Interviewer: The starting design is a nanobody against a DUF1311 domain-containing protein.

The target: MTAALVGGTALAAEPSGPSFSCARVEPGGIERMICTDPALSALDRKLAGVYGEAARKVKNEHPPSLKAEQRGWIKGRNDCWKAADQRACVEEQYRLRIAELQARYRLVPAIGPVRFACDGHAANALTATFFETDPPTMIAERGDAVSLMIGQPAASGARYQGRNESFWEHQGEARVTWGYGAPEMTCRKAP

The nanobody: QVQLVESGGGLVQPGGSLRLSCAASGFTSSMNPMGWYRQAPGKQRELVARFLHSLLQKYADSVKGRFTISGDNAKNTVYLQMNSLKPEDTAVYYCNARAPDLLSVGGLADYWGQGTQVTVSS

The two are predicted to dock like this:
Amino acid sequence: MTAALVGGTALAAEPSGPSFSCARVEPGGIERMICTDPALSALDRKLAGVYGEAARKVKNEHPPSLKAEQRGWIKGRNDCWKAADQRACVEEQYRLRIAELQARYRLVPAIGPVRFACDGHAANALTATFFETDPPTMIAERGDAVSLMIGQPAASGARYQGRNESFWEHQGEARVTWGYGAPEMTCRKAP
Amino acid sequence: QVQLVESGGGLVQPGGSLRLSCAASGFTSSMNPMGWYRQAPGKQRELVARFLHSLLQKYADSVKGRFTISGDNAKNTVYLQMNSLKPEDTAVYYCNARAPDLLSVGGLADYWGQGTQVTVSS
């Protein structure tokens, strides 16, 4: 018996293609691009695994939102046809979503939570947890509000940006804005 | 190619000080977690200190108060100031970084330096 007669070798064990079927995807569409690009297919498989881990952790979530959010994310990914560089858009969407799920559902190593006192007032306190994701992420909590922030390039220190929040540390202090148009606070690690 | 270059090891008397440095290159981001581990002969590699940024560091209990980790996230560089050295600090010290791996996507892998010997003896 030749090893080729059984439909290939066990030594080619790595899956090819994305986690979804490529048989009926539209020619020239974003899903077709993912199907024909091994690096994008690998990102899709990674996200499918991370989503599965997250889904197992939230079996009793109320209200259940992960599945609906993932469907919305897929639609957003497919809107990359509008981008000047479609492939870069798709790649970035996968990297950000993987990191977001890993942080939100605590799927990777983290440091914290760490308490900060901002401008010396309890009303300005926040708690932050930092995650070993790519790109780097943090989750900050202030009162009842929660912000997931993504690491950004900076000339010095470590900078994170959320929807309307920012956190930039340098030399033992953090400059924080919390909410659209909010004044900047100076935060220090609480004793 | 990711490379970690360590320096600053050597021989020192008990109570002395050394400063280790590690510069990492070849990373695609500037905020990779970094740190120092050590391994004495016949022992397992153990954490000494980790650096995420200036507001967040972690130390092994055996070195708290004596060692200080610092770094520059933008340059992927970390330093370990070792004061009040004791014979039990004798080990090979390894720089560690966690960074994206060329063979995996959406995750971090461990990268290690070659190690630098620290010997504390009278």

How does it sit?

Designer: Every structure and outcome here is a prediction, not an experimental result. With residues numbered sequentially along each chain, the binder's CDR2 lies across the target's strands. Its L52, H53, L55 and L56 cover a hydrophobic patch including target I111, V114, F116 and F130, while its S54 hydrogen-bonds to target E169. Binder R50 and R98 form salt bridges with target E132. In CDR1, M31 rests against target P136, A158 and Y160, and in CDR3, V105 reaches the target helix bearing A42 and L43.

Interviewer: Binder P33 in CDR1 touches target E132, and binder L55 nestles against target F116, F167 and their neighbours. What does P33L/L55T do to binding?

Designer: It is predicted to impair binding severely, and no reliable pose emerges. Threonine may be too small and polar to replace leucine, though losing the proline could also matter.

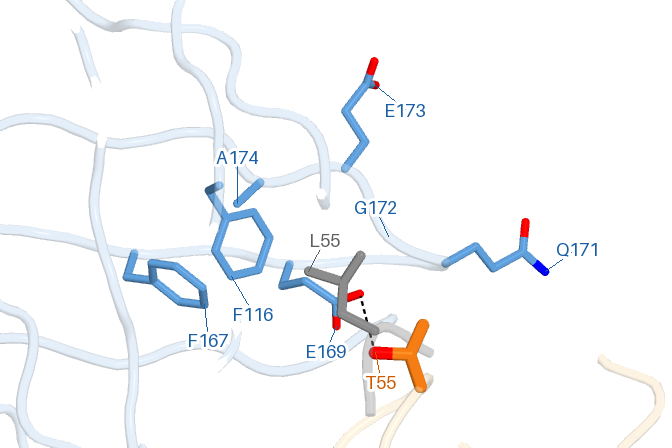
Binder L55T, with the old side chain gray, the new one orange, and target residues including F116, F167 and E169 blue. Each close-up shows one of several predicted models, with close polar atoms joined by dashes; only those that persist from model to model count as bonds in the text.

Interviewer: P33I/S54P changes that proline again, along with the serine that hydrogen-bonds to target E169 and G172. Is it affinity-maturing?

Designer: No, predicted affinity erodes sharply, and the mutant cannot be placed with confidence. Proline has neither a hydroxyl nor a backbone NH, so it probably forfeits the serine's bonds.

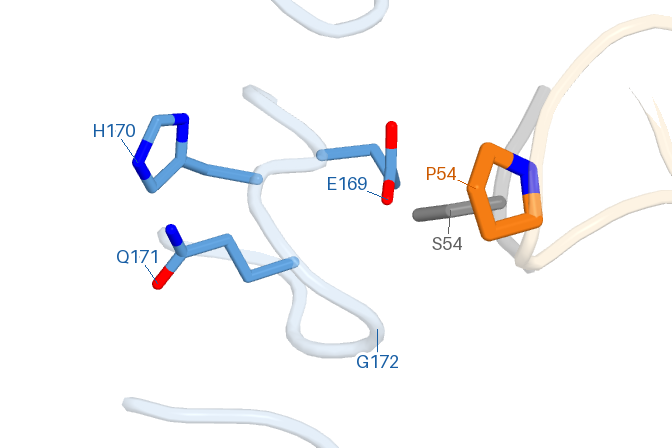
Binder S54P beside target E169, H170, Q171 and G172.

Interviewer: Should I expect S54R/L55V, at the CDR2 contacts with target E169 and F116, to leave binding intact or change it?

Designer: Expect a change for the worse. The pose is uncertain, but arginine may crowd the serine's site, and valine may not reach as far as leucine.

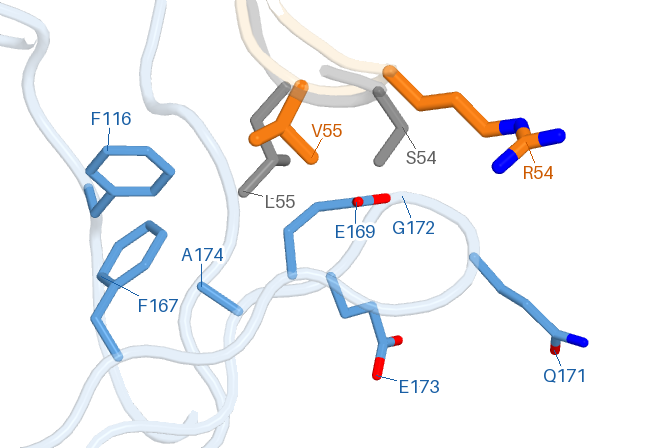
Binder S54R/L55V near target F116, F167, E169 and G172.

Interviewer: In CDR3, L108 lies against target E132 and T133, sharing the glutamate with binder P33. Explain what P33H/L108T does.

Designer: It greatly impairs modelled binding, leaving no convincing placement. Both substitutions put polar groups where nonpolar ones meet that target loop, and either could disturb the fit.

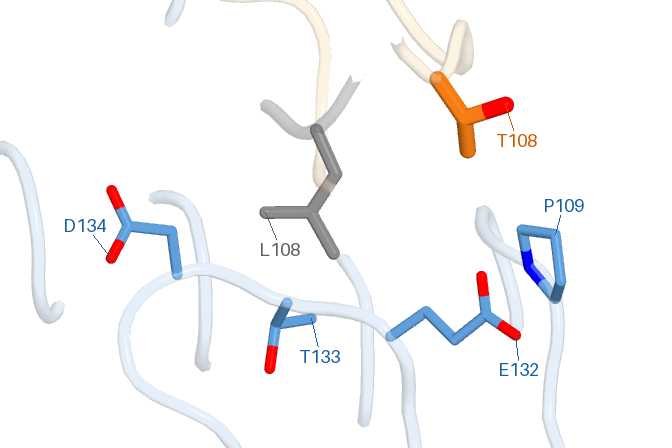
Binder L108T, overlaid on the parent's pose, near target E132, T133 and D134.

Interviewer: Binder H53 touches target F130, A158 and E169, while D101 in CDR3 has no steady partner. Would H53F/D101S count as affinity maturation?

Designer: Yes, predicted affinity improves, and this mutant becomes the parent. Binder F53 keeps the same neighbours, and its nonpolar ring plausibly suits target F130 and A158 better, although binder S101 could contribute without touching. Binder L55 gains a backbone hydrogen bond to target K189 and leaves F167, while binder S54 retains only its side-chain bond to target E169.

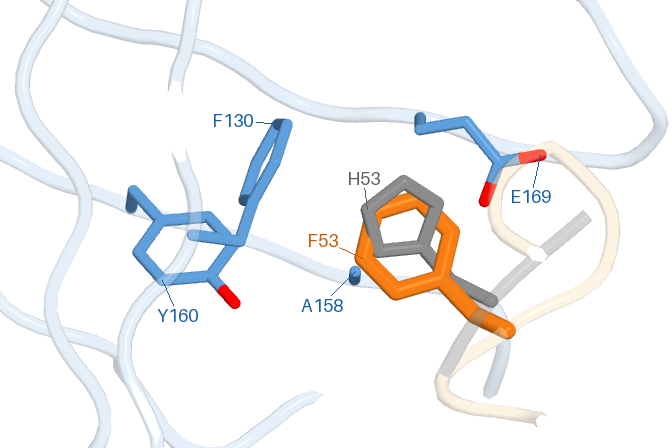
Binder H53F among target F130, A158, Y160 and E169.

Interviewer: In this parent, L52 touches target I111, and L108 runs along target E132 to D134. Does L52Y/L108F leave binding intact?

Designer: No, computed binding changes for the worse. Binder Y52 hydrogen-bonds to target E132, and binder F108 meets target P135 and P136 while its backbone bonds to D134. But the pose shifts: binder S30 gains contacts as M31, P33 and L56 each lose some. The larger rings may push the binder out of its seat.

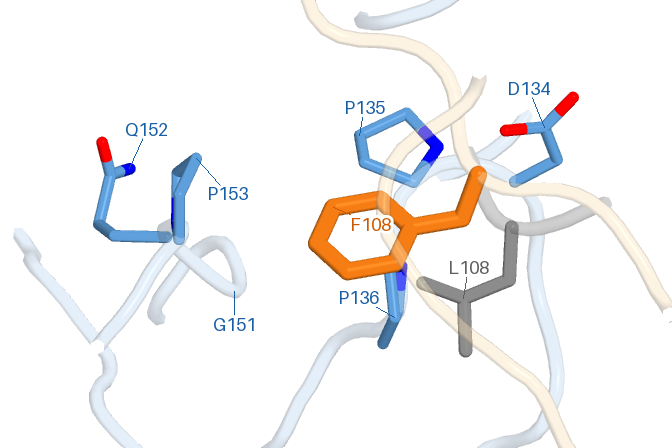
Binder L108F near target D134, P135 and P136, with the parent overlaid on the mutant's pose.

Interviewer: S54P/L108I replaces the serine bonded to target E169 and the leucine on the target's E132 loop. What is the effect?

Designer: Predicted binding is badly impaired, with no dependable pose. Losing the hydroxyl and constraining the CDR2 backbone is a plausible cause, though isoleucine's part cannot be separated.

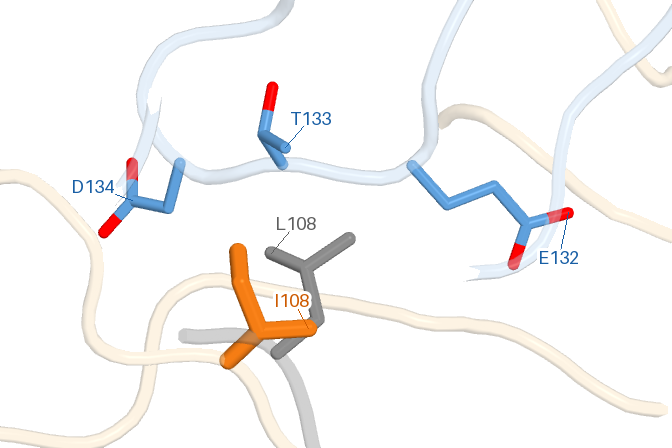
Binder L108I, overlaid on the parent's pose, beside target E132, T133 and D134.

Interviewer: Binder L55 contacts target F116, E169 and G172, and binder L56 covers target I111, V114 and F130. Does L55K/L56I mature affinity?

Designer: No, it is expected to erode affinity heavily, and the binder finds no settled position. I suspect the lysine, since burying a charge in a hydrophobic patch is usually costly.

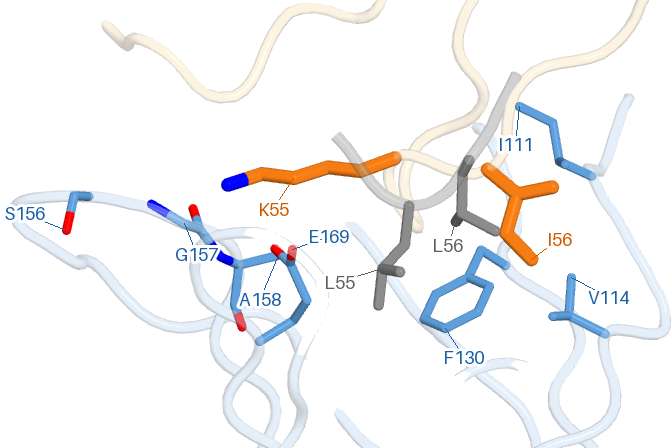
Binder L55K/L56I, overlaid on the parent's pose, near target I111, V114, F130 and E169.

Interviewer: Should binding hold or change with L55Y/L108M, which replaces the leucines against target F116 and the E132 loop?

Designer: It should change, much for the worse, by the prediction. There is no trustworthy pose to inspect, but tyrosine may be too bulky here, and flexible methionine may fit the loop less snugly.

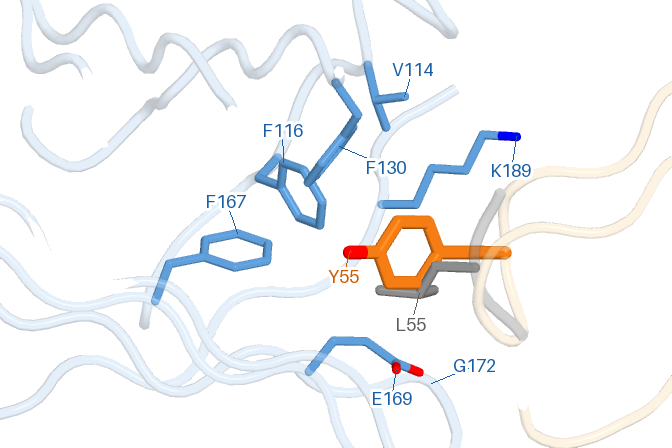
Binder L55Y among target F116, F130, F167 and K189.

Interviewer: Binder S54 offers its hydroxyl to target E169, and binder L108 lines target E132, T133 and D134. Explain what S54H/L108T does.

Designer: It strongly impairs computed binding, and the arrangement is unresolved. A histidine ring may not fit where the small serine makes its bond, and threonine offers less nonpolar surface than leucine.

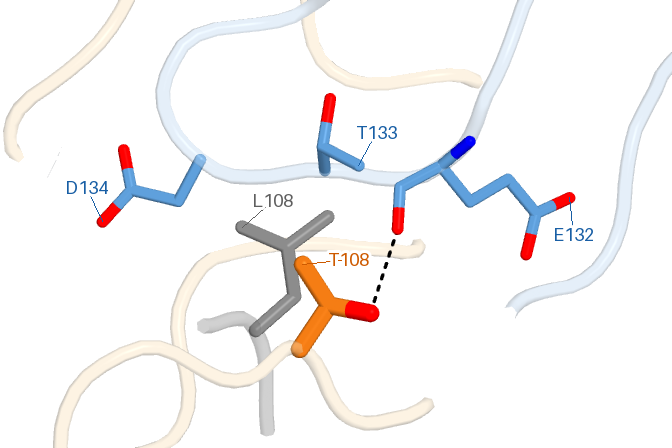
Binder L108T beside target E132, T133 and D134.

Interviewer: P100 in CDR3 rests on target D134. Is L55H/P100H, changing both it and the leucine beside target F116, affinity-maturing?

Designer: No, predicted affinity falls steeply, with no clear docking position. Histidine is probably too polar a substitute for leucine, and removing proline may loosen CDR3.

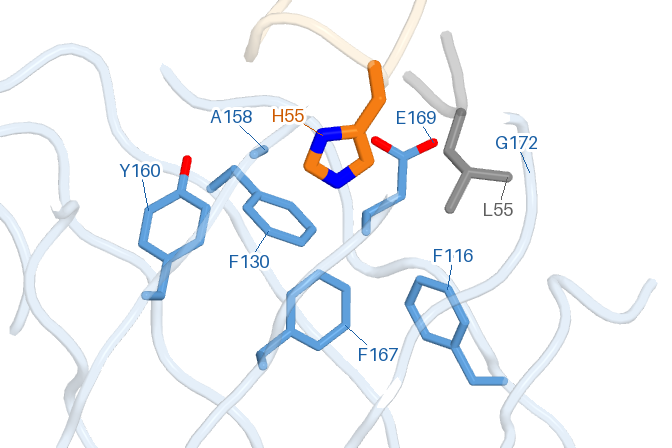
Binder L55H, overlaid on the parent's pose, near target F116, F130, F167 and E169.

Interviewer: R50K/L55I alters the arginine paired with target E132 and the leucine against target F116, E169 and G172. Should I expect binding to stay intact or change?

Designer: The predicted change is for the better, so this mutant is the new parent. Binder K50 keeps the salt bridge and also touches target I111, while binder I55 preserves the leucine's contacts, including the backbone bond to target K189. Lysine's added packing may explain the gain, but the two substitutions arrive together, so neither can claim it alone.

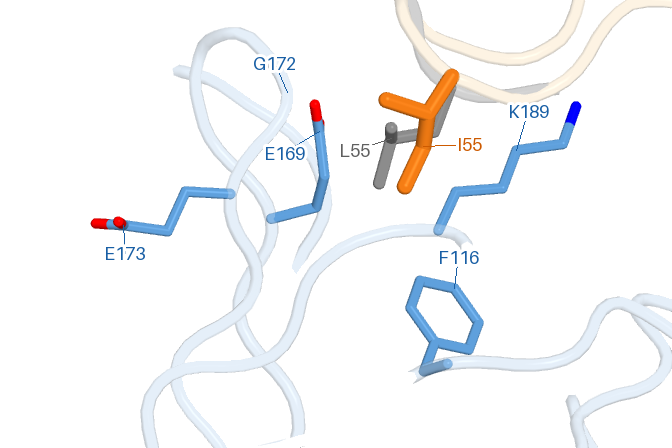
Binder L55I among target F116, E169, G172, E173 and K189.

Interviewer: Binder L56 sits on target I111, V114 and F130, while G106 in CDR3 only grazes the target helices at L43, K46, I98 and Q102. What does L56I/G106S do?

Designer: It leaves modelled binding about unchanged, and the parent stays. Binder I56 covers the same patch, and binder S106 settles against target I98. Elsewhere, binder F53 gains target Y160, while binder M31 and L108 lose target G151 and T133, so gains and losses may cancel. This apparent tolerance of isoleucine also points to the lysine as the problem in L55K/L56I.

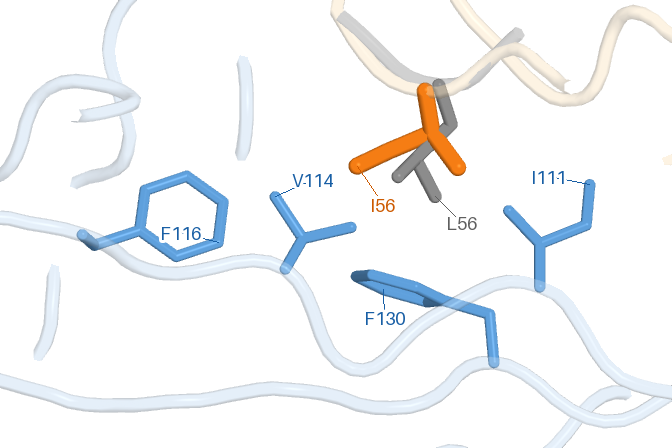
Binder L56I against target I111, V114, F116 and F130.

Interviewer: I55L/L56V returns leucine to the site beside target F116 and shortens its neighbour over target I111, V114 and F130. Would that mature affinity?

Designer: Yes, predicted affinity rises greatly, and this mutant takes over as parent. Binder V56 keeps the same partners, and binder L55 adds target E173. Binder F53 now also reaches target Y160 and F167, and binder Q57 hydrogen-bonds to target K189. The smaller valine may let CDR2 settle more closely across the strands, though the restored leucine could share in that.

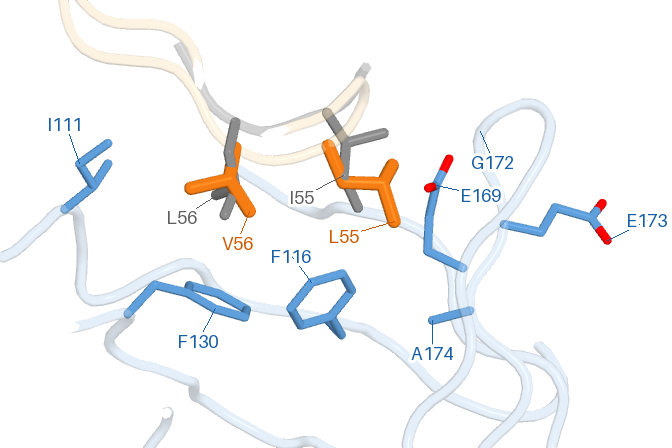
Binder I55L/L56V near target I111, F116, F130, E169 and E173.

Interviewer: Binder L52 now leans on target F130, and G107 in CDR3 just brushes target D134. Does L52F/G107S preserve binding or change it?

Designer: It changes computed binding for the worse. Binder F52 adds target I111 and E132, and binder S107 hydrogen-bonds to target K46. However, binder P33, F53 and Q57 lose their contacts with target E132, Y160 and K189, respectively. As with tyrosine, a ring at position 52 may gain contacts at its neighbours' expense, though replacing the flexible glycine could also cost something.

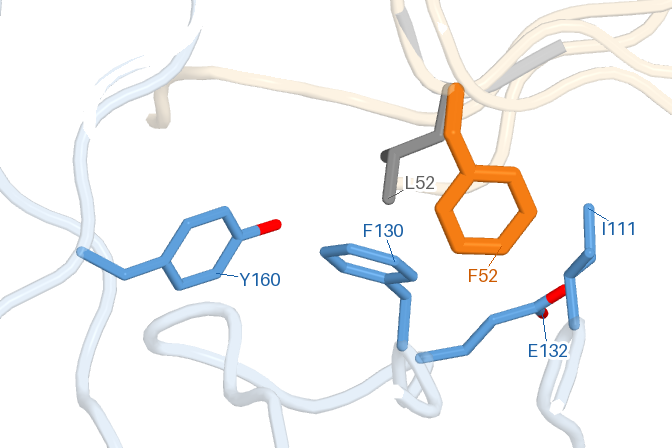
Binder L52F among target I111, F130, E132 and Y160.

Interviewer: Binder F53 is surrounded by target F130, A158, Y160, F167 and E169, with binder S54 bonded to that glutamate. Explain the effect of F53Y/S54N.

Designer: It is predicted to impair binding severely. Binder Y53 retains only target A158, and binder N54 has no steady partner. Binder Q57 loses its bond to target K189, although binder L55 picks up target F167. The added hydroxyl may be unwelcome in a mostly nonpolar site, and asparagine may be too long to reproduce serine's bond.

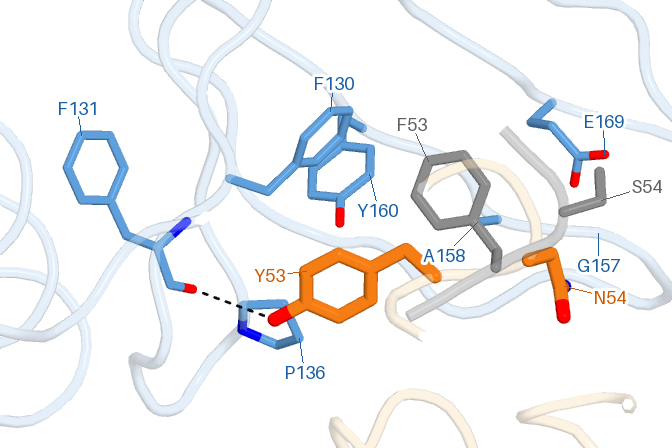
Binder F53Y/S54N near target F130, A158, Y160 and E169.

Interviewer: S54K/Q57E replaces the side chains that hydrogen-bond to target E169 and K189. Is that an affinity-maturing change?

Designer: No, modelled affinity erodes. The charges look complementary, yet neither forms a salt bridge. Binder K54 rests on target G172, binder E57 only skims target I111 and K189, and binder L55 loses its backbone bond to that lysine. Hydrogen-bond geometry seems to matter more here than matching charges.

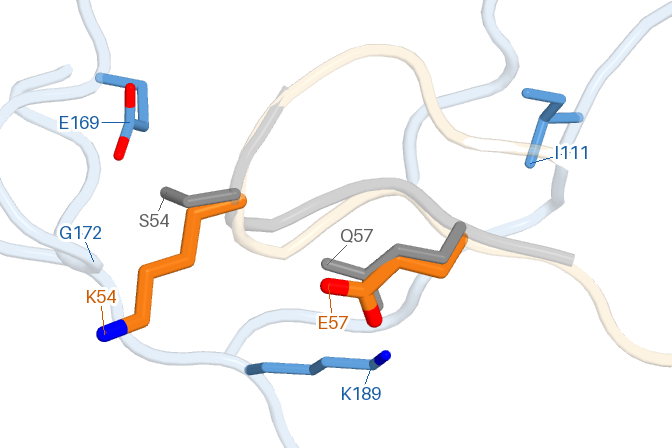
Binder S54K/Q57E near target I111, E169, G172 and K189.

Interviewer: And S54T/Q57G, at those same partners of target E169 and K189? Should binding stay intact or change?

Designer: Expect a large change for the worse. Binder T54 still hydrogen-bonds to target E169, while binder G57 makes no lasting contact. The lost glutamine bond may contribute, but the contacts alone hardly explain so large a drop. Glycine could loosen the backbone, or threonine's methyl could strain the fit.

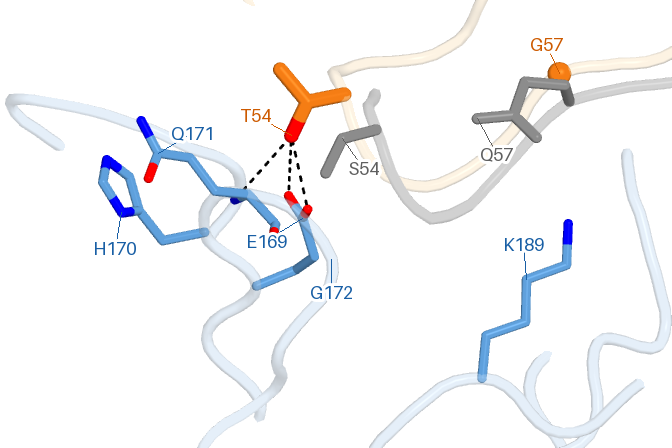
Binder S54T/Q57G near target E169, Q171, G172 and K189.

Interviewer: Which design comes out best overall?

Designer: The I55L/L56V mutant, which has a confidently modelled interface and is predicted to bind far better than the starting design. It carries R50K/H53F/L56V/D101S, with position 55 back at its original leucine.

Its sequence: QVQLVESGGGLVQPGGSLRLSCAASGFTSSMNPMGWYRQAPGKQRELVAKFLFSLVQKYADSVKGRFTISGDNAKNTVYLQMNSLKPEDTAVYYCNARAPSLLSVGGLADYWGQGTQVTVSS

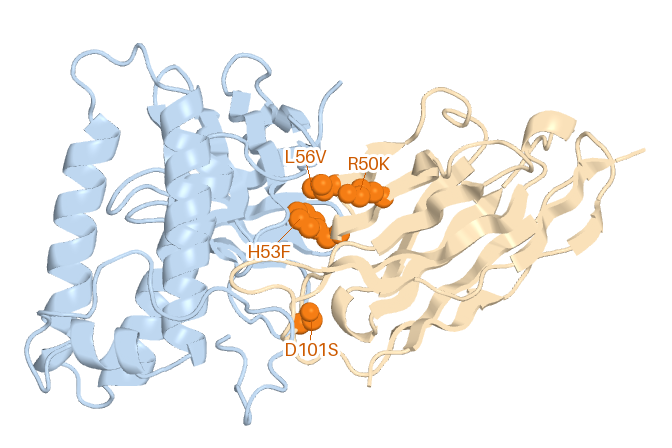
The final complex, with the target pale blue, the binder pale orange and the side chains of R50K/H53F/L56V/D101S as orange spheres.

Interviewer: So what does this target want from a binder?

Designer: The predictions favor a closely fitted, largely nonpolar CDR2 across the target's strands. That means leucine at binder position 52, phenylalanine at 53 among target F130, Y160 and F167, leucine or perhaps isoleucine at 55 against target F116, and compact valine at 56 over target I111 and V114. Around that patch, they favor binder S54 and Q57 bonding to target E169 and K189, and positive charges at binder 50 and 98 paired with target E132. Binder M31, P33, P100, V105 and L108 supply the surrounding nonpolar contacts.

They disfavor rings at binder 52, polar, charged, shorter or aromatic side chains at 55, and the replacements tried at 33, 54, 57 and 108. Because the substitutions come in pairs, each of those warnings is an inference. An added contact seems worth having only when the rest of the interface stays seated.